# An antibody Fv against the cyclin-dependent kinases regulatory subunit of Bicyclus anynana

The binder covers a helix and its flanking loops on the cyclin-dependent kinases regulatory subunit of Bicyclus anynana. This surface mixes charged and polar side chains with exposed hydrophobic ones.

Target sequence: MASDITHSYTYEDNEYKYMHVSVSLSLRRKIPKDRLMTETEWRFLGVMLPAGWEHYMIHRPEPHILLFRCKKNK

Starting Fv: VH: EVKLVESGGGLVQPGGSLKLSCATSGFTFSSSHMYWVRQNSEKRLEWVAFISFDGELQFYADIVKGRFTISRDNAKNTLYLQMSRLKSEDTAMYYCTRGKQLYSPYGGKVDAIDDWGQGTLVTVSA VL: DIQMTQTTSSLSASLGDRVTISCRASQDIWNNLNWYQQKPDGTVKLLIFYASNLHSGVPSRFSGSGSGTDYSLTISNLEQEDIATYFCQQDFQLPLTFGGGTKLEIL

HC and LC mark the binder's heavy and light chains, each numbered sequentially as shown. The target's helix presents T40, E41, F44 and L45, with P32 and R35 in the loop before it and A51 in the loop after it. All structures described here, and all gains, losses and neutral effects, are computational estimates rather than measurements. Each trial modifies the best design so far, called the reference, and is compared with it.

## CDR-H2, CDR-H3 and the flanking loops

Trial 1. Introduced into the starting binder, HC E56->F improves the predicted affinity. The glutamate only grazes target P32 and R35, whereas the phenylalanine lies against target K30, I31 and P32. Neighbouring HC L57 gives up its own contact with that proline. An aromatic ring suits the nonpolar surfaces of proline and the lysine stem, which probably accounts for the gain. This variant becomes the reference.

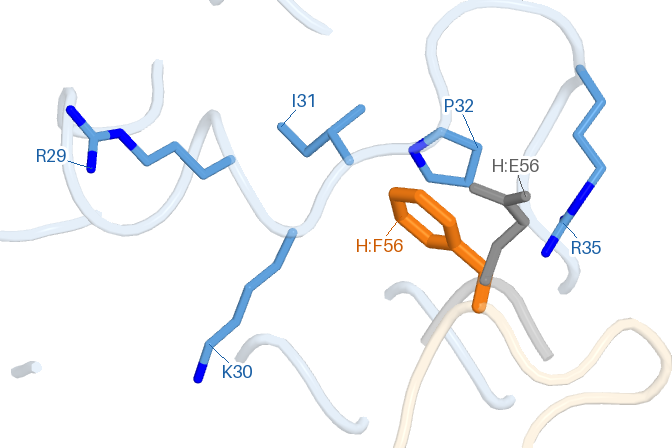
HC E56->F, with the old side chain in gray, the new one in orange, and target residues including K30, I31 and P32 in blue. Dashes in these pictures mark polar contacts in a single prediction; the text counts only contacts that most of the models share.

Trial 2. By the model's reckoning, the variant with HC F53->Y and HC G108->I is a stronger binder than the reference. The tyrosine keeps the ring contact with target R35 and adds a hydrogen bond to it. In CDR-H3, the isoleucine reaches target A51, where glycine makes no lasting contact, although a backbone hydrogen bond between HC G107 and target G52 is lost. Either replacement could supply the benefit, and both are carried forward.

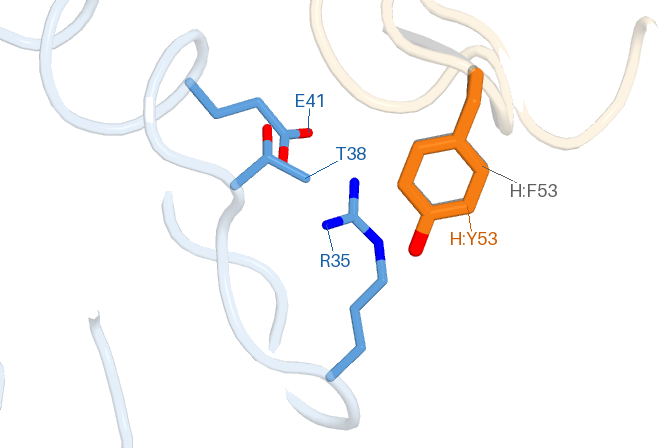
HC F53->Y beside target R35, T38 and E41.

Trial 3. The computed annotation for HC Q58->E is affinity-neutral. Neither side chain holds a contact with the target, even though the CDR-H2 residues on both sides do. The added charge seems to lie too far from the interface to matter, and the reference keeps its glutamine.

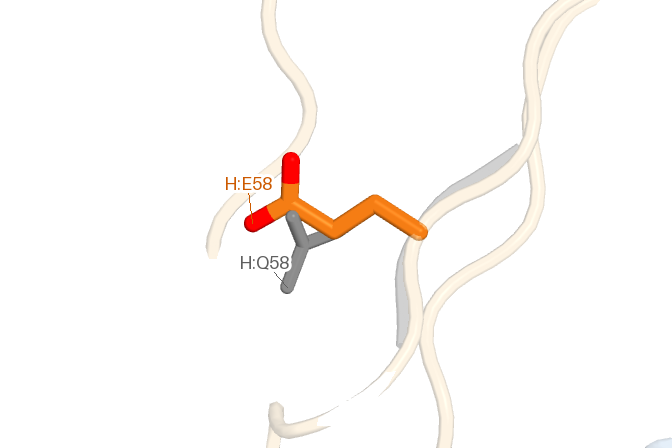
HC Q58->E, with no target residue near enough to be drawn.

## Around the target helix and its rim

Trial 4. Predicted affinity for the HC Y35->P variant goes down sharply. The CDR-H1 tyrosine rests against target F44, and proline loses that contact. Proline also restricts the backbone and lacks an amide hydrogen, so the cost may include strain in the binder itself. The tyrosine stays.

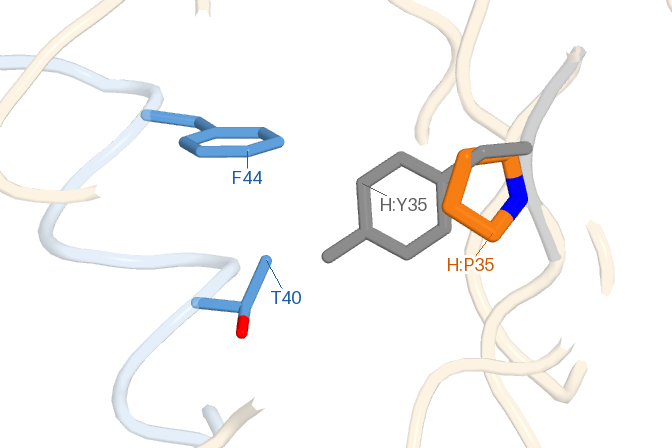
HC Y35->P with target T40 and F44.

Trial 5. With HC F50->W introduced, the modelled affinity for the target falls. Tryptophan retains the phenylalanine's contacts with target T40 and F44 and extends to E41, but HC D111 loses its hydrogen bond to the backbone of target T40. The larger ring plausibly crowds the meeting point of CDR-H2 and the helix. It is not adopted.

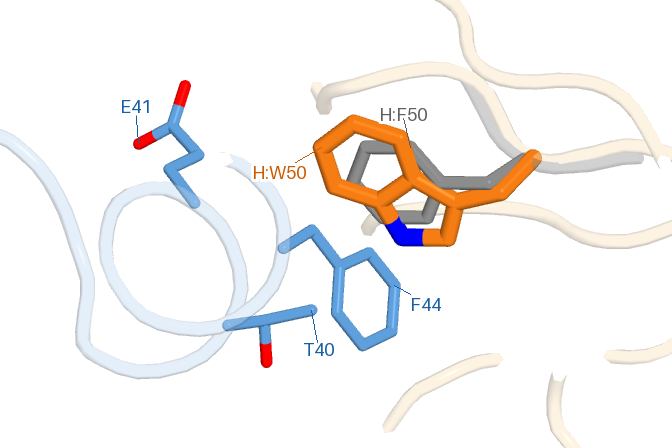
HC F50->W with target T40, E41 and F44.

Trial 6. For LC L96->E, the model reports essentially unaltered binding. Both side chains touch target F44 from CDR-L3. Elsewhere, HC F59 trades target L45 for K30, and LC F92 gains a backbone hydrogen bond to target R43. A charge beside a phenyl ring is often costly, but the glutamate's methylene groups may preserve enough nonpolar contact, or the other shifts may compensate. The reference retains leucine.

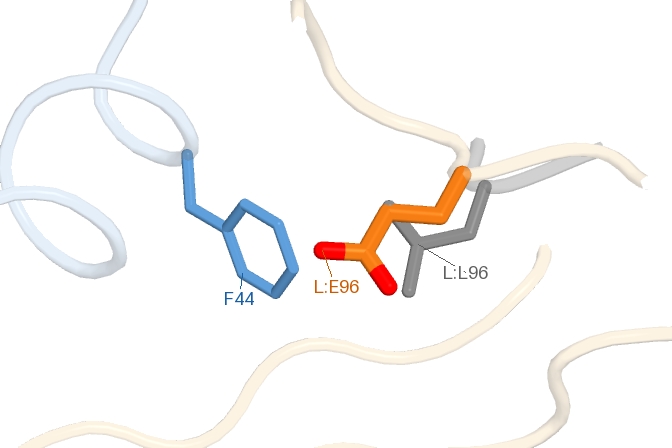
LC L96->E next to target F44.

Trial 7. Introduced into the binder, LC Y50->F conserves the predicted affinity. Either ring sits against target A51 in the loop after the helix, suggesting that the hydroxyl of this CDR-L2 tyrosine contributes little. The reference is unchanged.

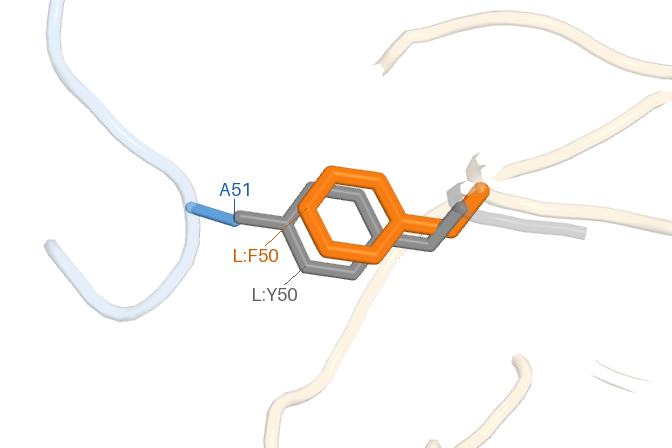
LC Y50->F next to target A51.

Trial 8. By the model's reckoning, the HC S52->N variant is a much weaker binder than the reference. Serine fits against target E41, and asparagine keeps that contact while adding a hydrogen bond, so the contacts do not explain the loss. One possibility is that a larger polar group is hard to accommodate in this part of CDR-H2. Serine is kept.

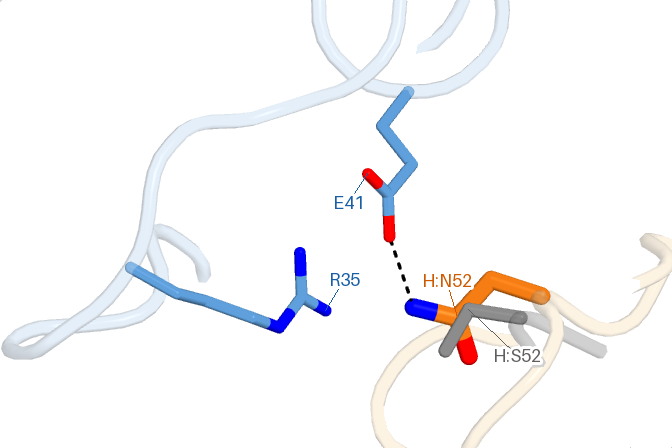
HC S52->N with target R35 and E41.

Trial 9. The computed annotation for LC N32->Q is affinity-neutral. The CDR-L1 asparagine only brushes target E39 and R43, and the longer glutamine adds an equally faint touch on target A51. HC F59 meanwhile loses contact with target L45. The extra reach apparently finds no firm partner, and the replacement is set aside.

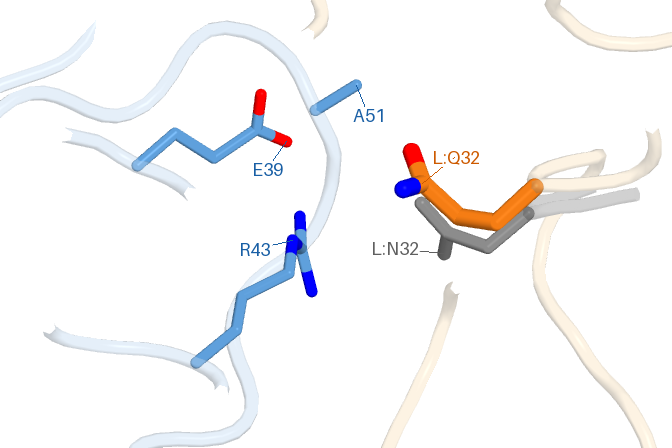
LC N32->Q with target E39, R43 and A51.

Trial 10. Predicted affinity for the LC L94->G variant goes up. The CDR-L3 leucine presses on target F44, while glycine hardly reaches that residue or target R43. The new contacts appear in the other chain: HC W47, a framework residue, meets target F44, HC F50 meets target E41, and HC F59 meets target K30. Removing the side chain may let the helix settle closer to the heavy chain, outweighing the contact surrendered. This variant becomes the reference.

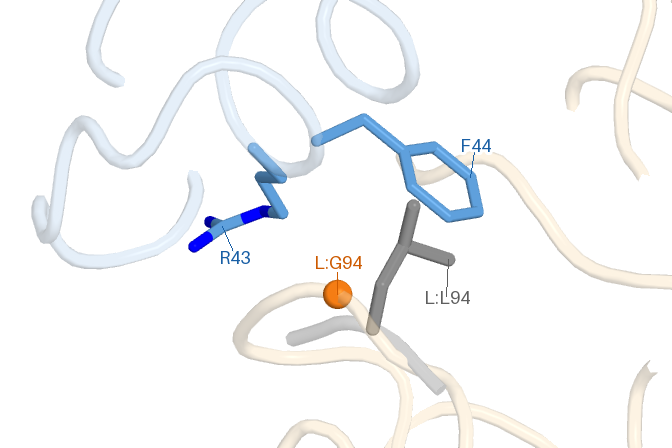
LC L94->G with target R43 and F44.

## The heavy-chain face

Trial 11. With HC S52->G and HC F59->L introduced together, the modelled affinity falls. Glycine loses the serine's contact with target E41. Leucine holds on to target F44 but misses K30 and L45, both of which the phenylalanine reaches, although HC L57 picks up target L45. Thinner packing is a likely cause, but it cannot be assigned to either replacement alone. Neither is kept.

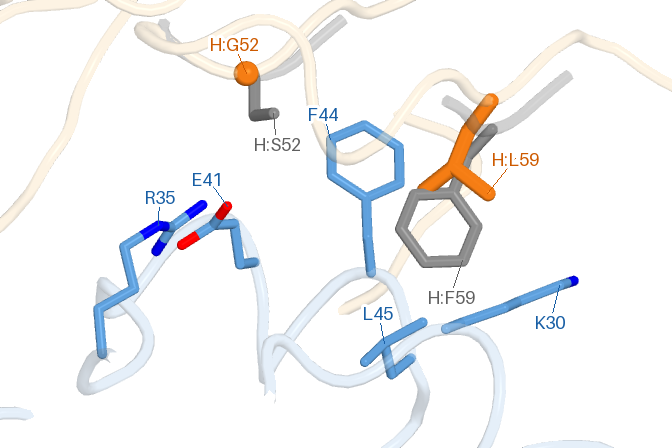
HC S52->G and HC F59->L with target K30, E41, F44 and L45.

Trial 12. For HC I108->V, the model reports about the same binding. Valine contacts target A51 just as isoleucine does, so the smaller branched side chain appears sufficient for this small nonpolar patch. Isoleucine remains in the reference.

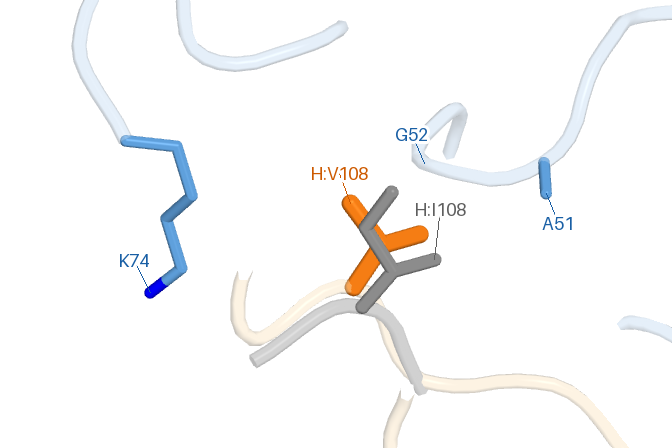
HC I108->V with target A51, G52 and K74.

Trial 13. Introduced into the binder, HC F50->R severely compromises the predicted affinity. Phenylalanine lies across target T40, E41 and F44, whereas the arginine variant yields no reliable bound arrangement from which to read contacts. A long, charged side chain is presumably difficult to bury where a nonpolar ring fits. The replacement is dropped.

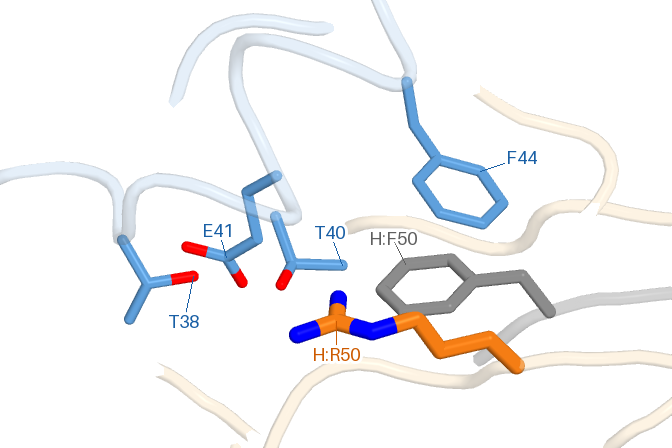
HC F50->R with target T38, T40, E41 and F44.

Trial 14. By the model's reckoning, the HC F50->L variant is about as good a binder as the reference. Leucine lets go of target E41 but still covers T40 and F44. Taken with the tryptophan and arginine results, this suggests that the position needs a hydrophobic side chain of moderate size, which need not be aromatic. Phenylalanine stays.

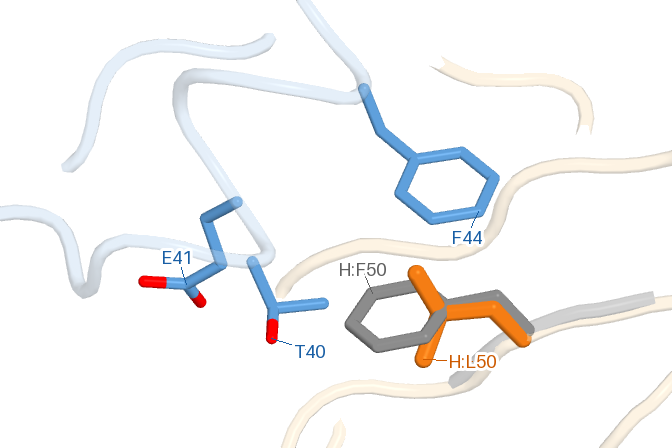
HC F50->L with target T40, E41 and F44.

Trial 15. The computed annotation for HC S52->K is strongly affinity-reducing. Lysine keeps the serine's contact with target E41 and forms a salt bridge to it. However, HC H33 loses its contact with that glutamate, and HC Y53 loses both its packing and its hydrogen bond with target R35, which HC F56 now touches. As with asparagine, a new polar bond accompanies a large loss, pointing to a shortage of room at this position. The reference keeps serine.

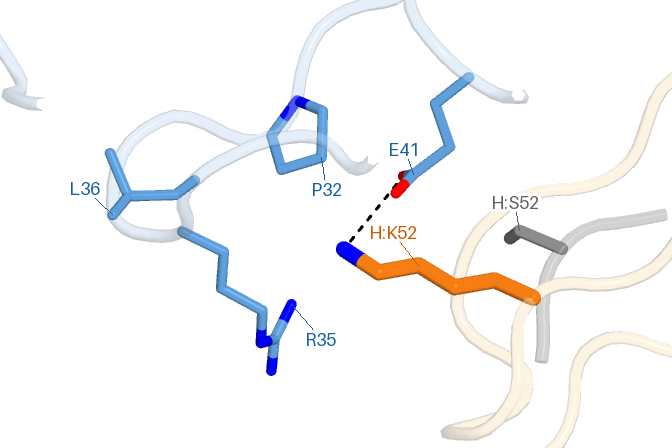
HC S52->K with target P32, R35 and E41.

Trial 16. Predicted affinity for the HC D54->S variant goes down. Aspartate forms a salt bridge with target R35, though it also sits near the like charge of target E41. Serine removes both interactions and scarcely reaches the arginine. The attraction seems to be worth more than the repulsion costs, and aspartate is retained.

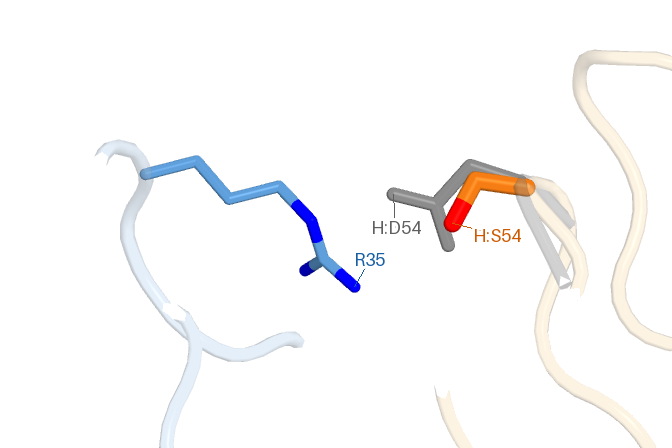
HC D54->S next to target R35.

## CDR-H3 and the light-chain loops

Trial 17. With HC K100->A and LC W30->Y introduced, the modelled affinity holds steady. Neither lysine nor alanine engages the target from this CDR-H3 position. In CDR-L1, the tryptophan's glancing contact with target P50 disappears with tyrosine. Both positions look peripheral, and neither replacement is carried forward.

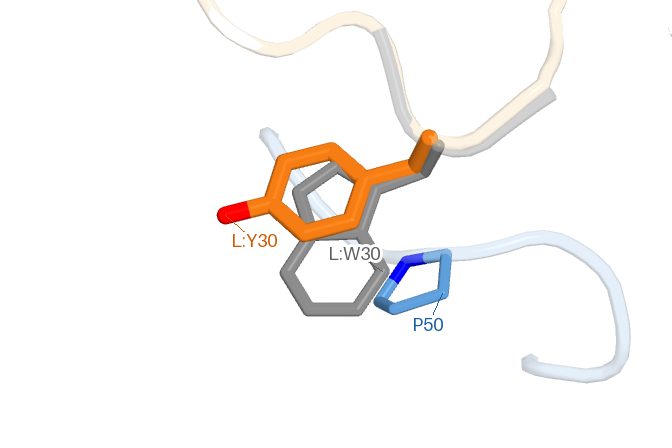
LC W30->Y with target P50.

Trial 18. For HC D111->H with LC Q93->I, the model reports essentially unaltered binding. Histidine keeps a backbone hydrogen bond to target E39 and removes the aspartate's like charge beside it, but gives up the hydrogen bonds and packing with target T40. In CDR-L3, glutamine only skims target R43 and M48, whereas isoleucine rests on target G46 and M48. Gains and losses may cancel, or both replacements may matter little. The reference is unchanged.

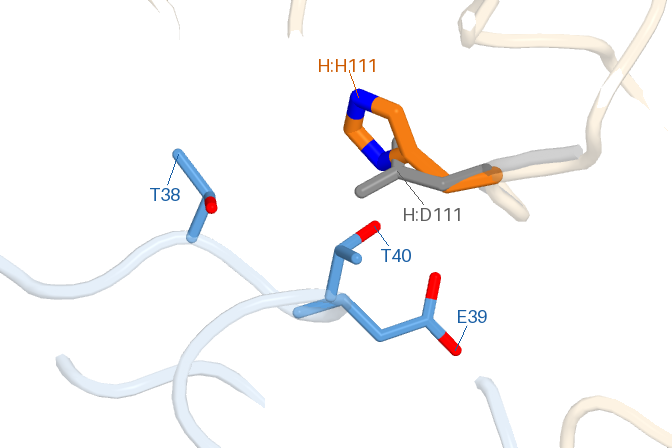
HC D111->H with target T38, E39 and T40.

## The interface as a whole

The best design is the reference established in trial 10. It carries HC F53->Y, HC E56->F, HC G108->I and LC L94->G. It is predicted to bind far better than the starting Fv, and its interface is modelled with confidence.

Final Fv: VH: EVKLVESGGGLVQPGGSLKLSCATSGFTFSSSHMYWVRQNSEKRLEWVAFISYDGFLQFYADIVKGRFTISRDNAKNTLYLQMSRLKSEDTAMYYCTRGKQLYSPYGIKVDAIDDWGQGTLVTVSA VL: DIQMTQTTSSLSASLGDRVTISCRASQDIWNNLNWYQQKPDGTVKLLIFYASNLHSGVPSRFSGSGSGTDYSLTISNLEQEDIATYFCQQDFQGPLTFGGGTKLEIL

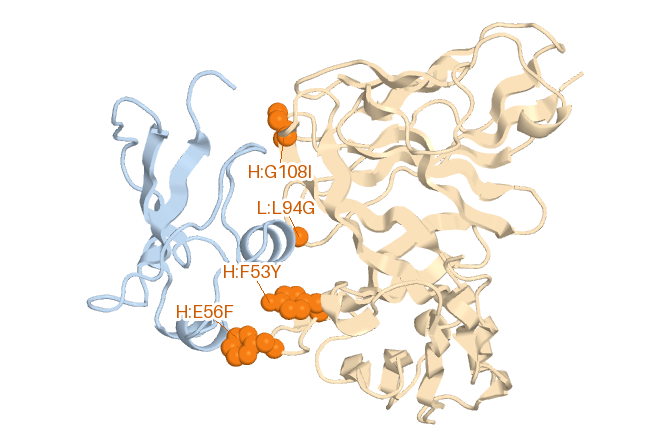
The final complex, with the target in pale blue, the binder in pale orange and the side chains that differ from the start as orange spheres.

On the helix, the predictions favor a hydrophobic cradle for target F44, formed by HC Y35, W47, F50 and F59 with LC L96. HC position 50 suits phenylalanine or leucine, while LC position 96 also tolerates glutamate. Glycine is preferred to leucine at LC position 94, apparently because it leaves room for closer heavy-chain packing. HC H33 and HC D111 supply hydrogen bonds to target T38 and T40 respectively, though no trial isolates their value.

Before the helix, the predictions favor an aromatic ring at HC position 56 over target K30, I31 and P32, and an acid at HC position 54 for target R35. HC Y53 against that arginine and HC I108 against target A51 are supported as a pair, with valine serving about as well at HC position 108. Opposite target E41, the small serine is the best residue tried at HC position 52.

The choices to avoid, according to the predictions, are proline at HC position 35, tryptophan or arginine at HC position 50, longer side chains at HC position 52, and shrinking HC positions 52 and 59 together. Against this helix, a side chain's fit appears to count for more than an extra hydrogen bond or salt bridge.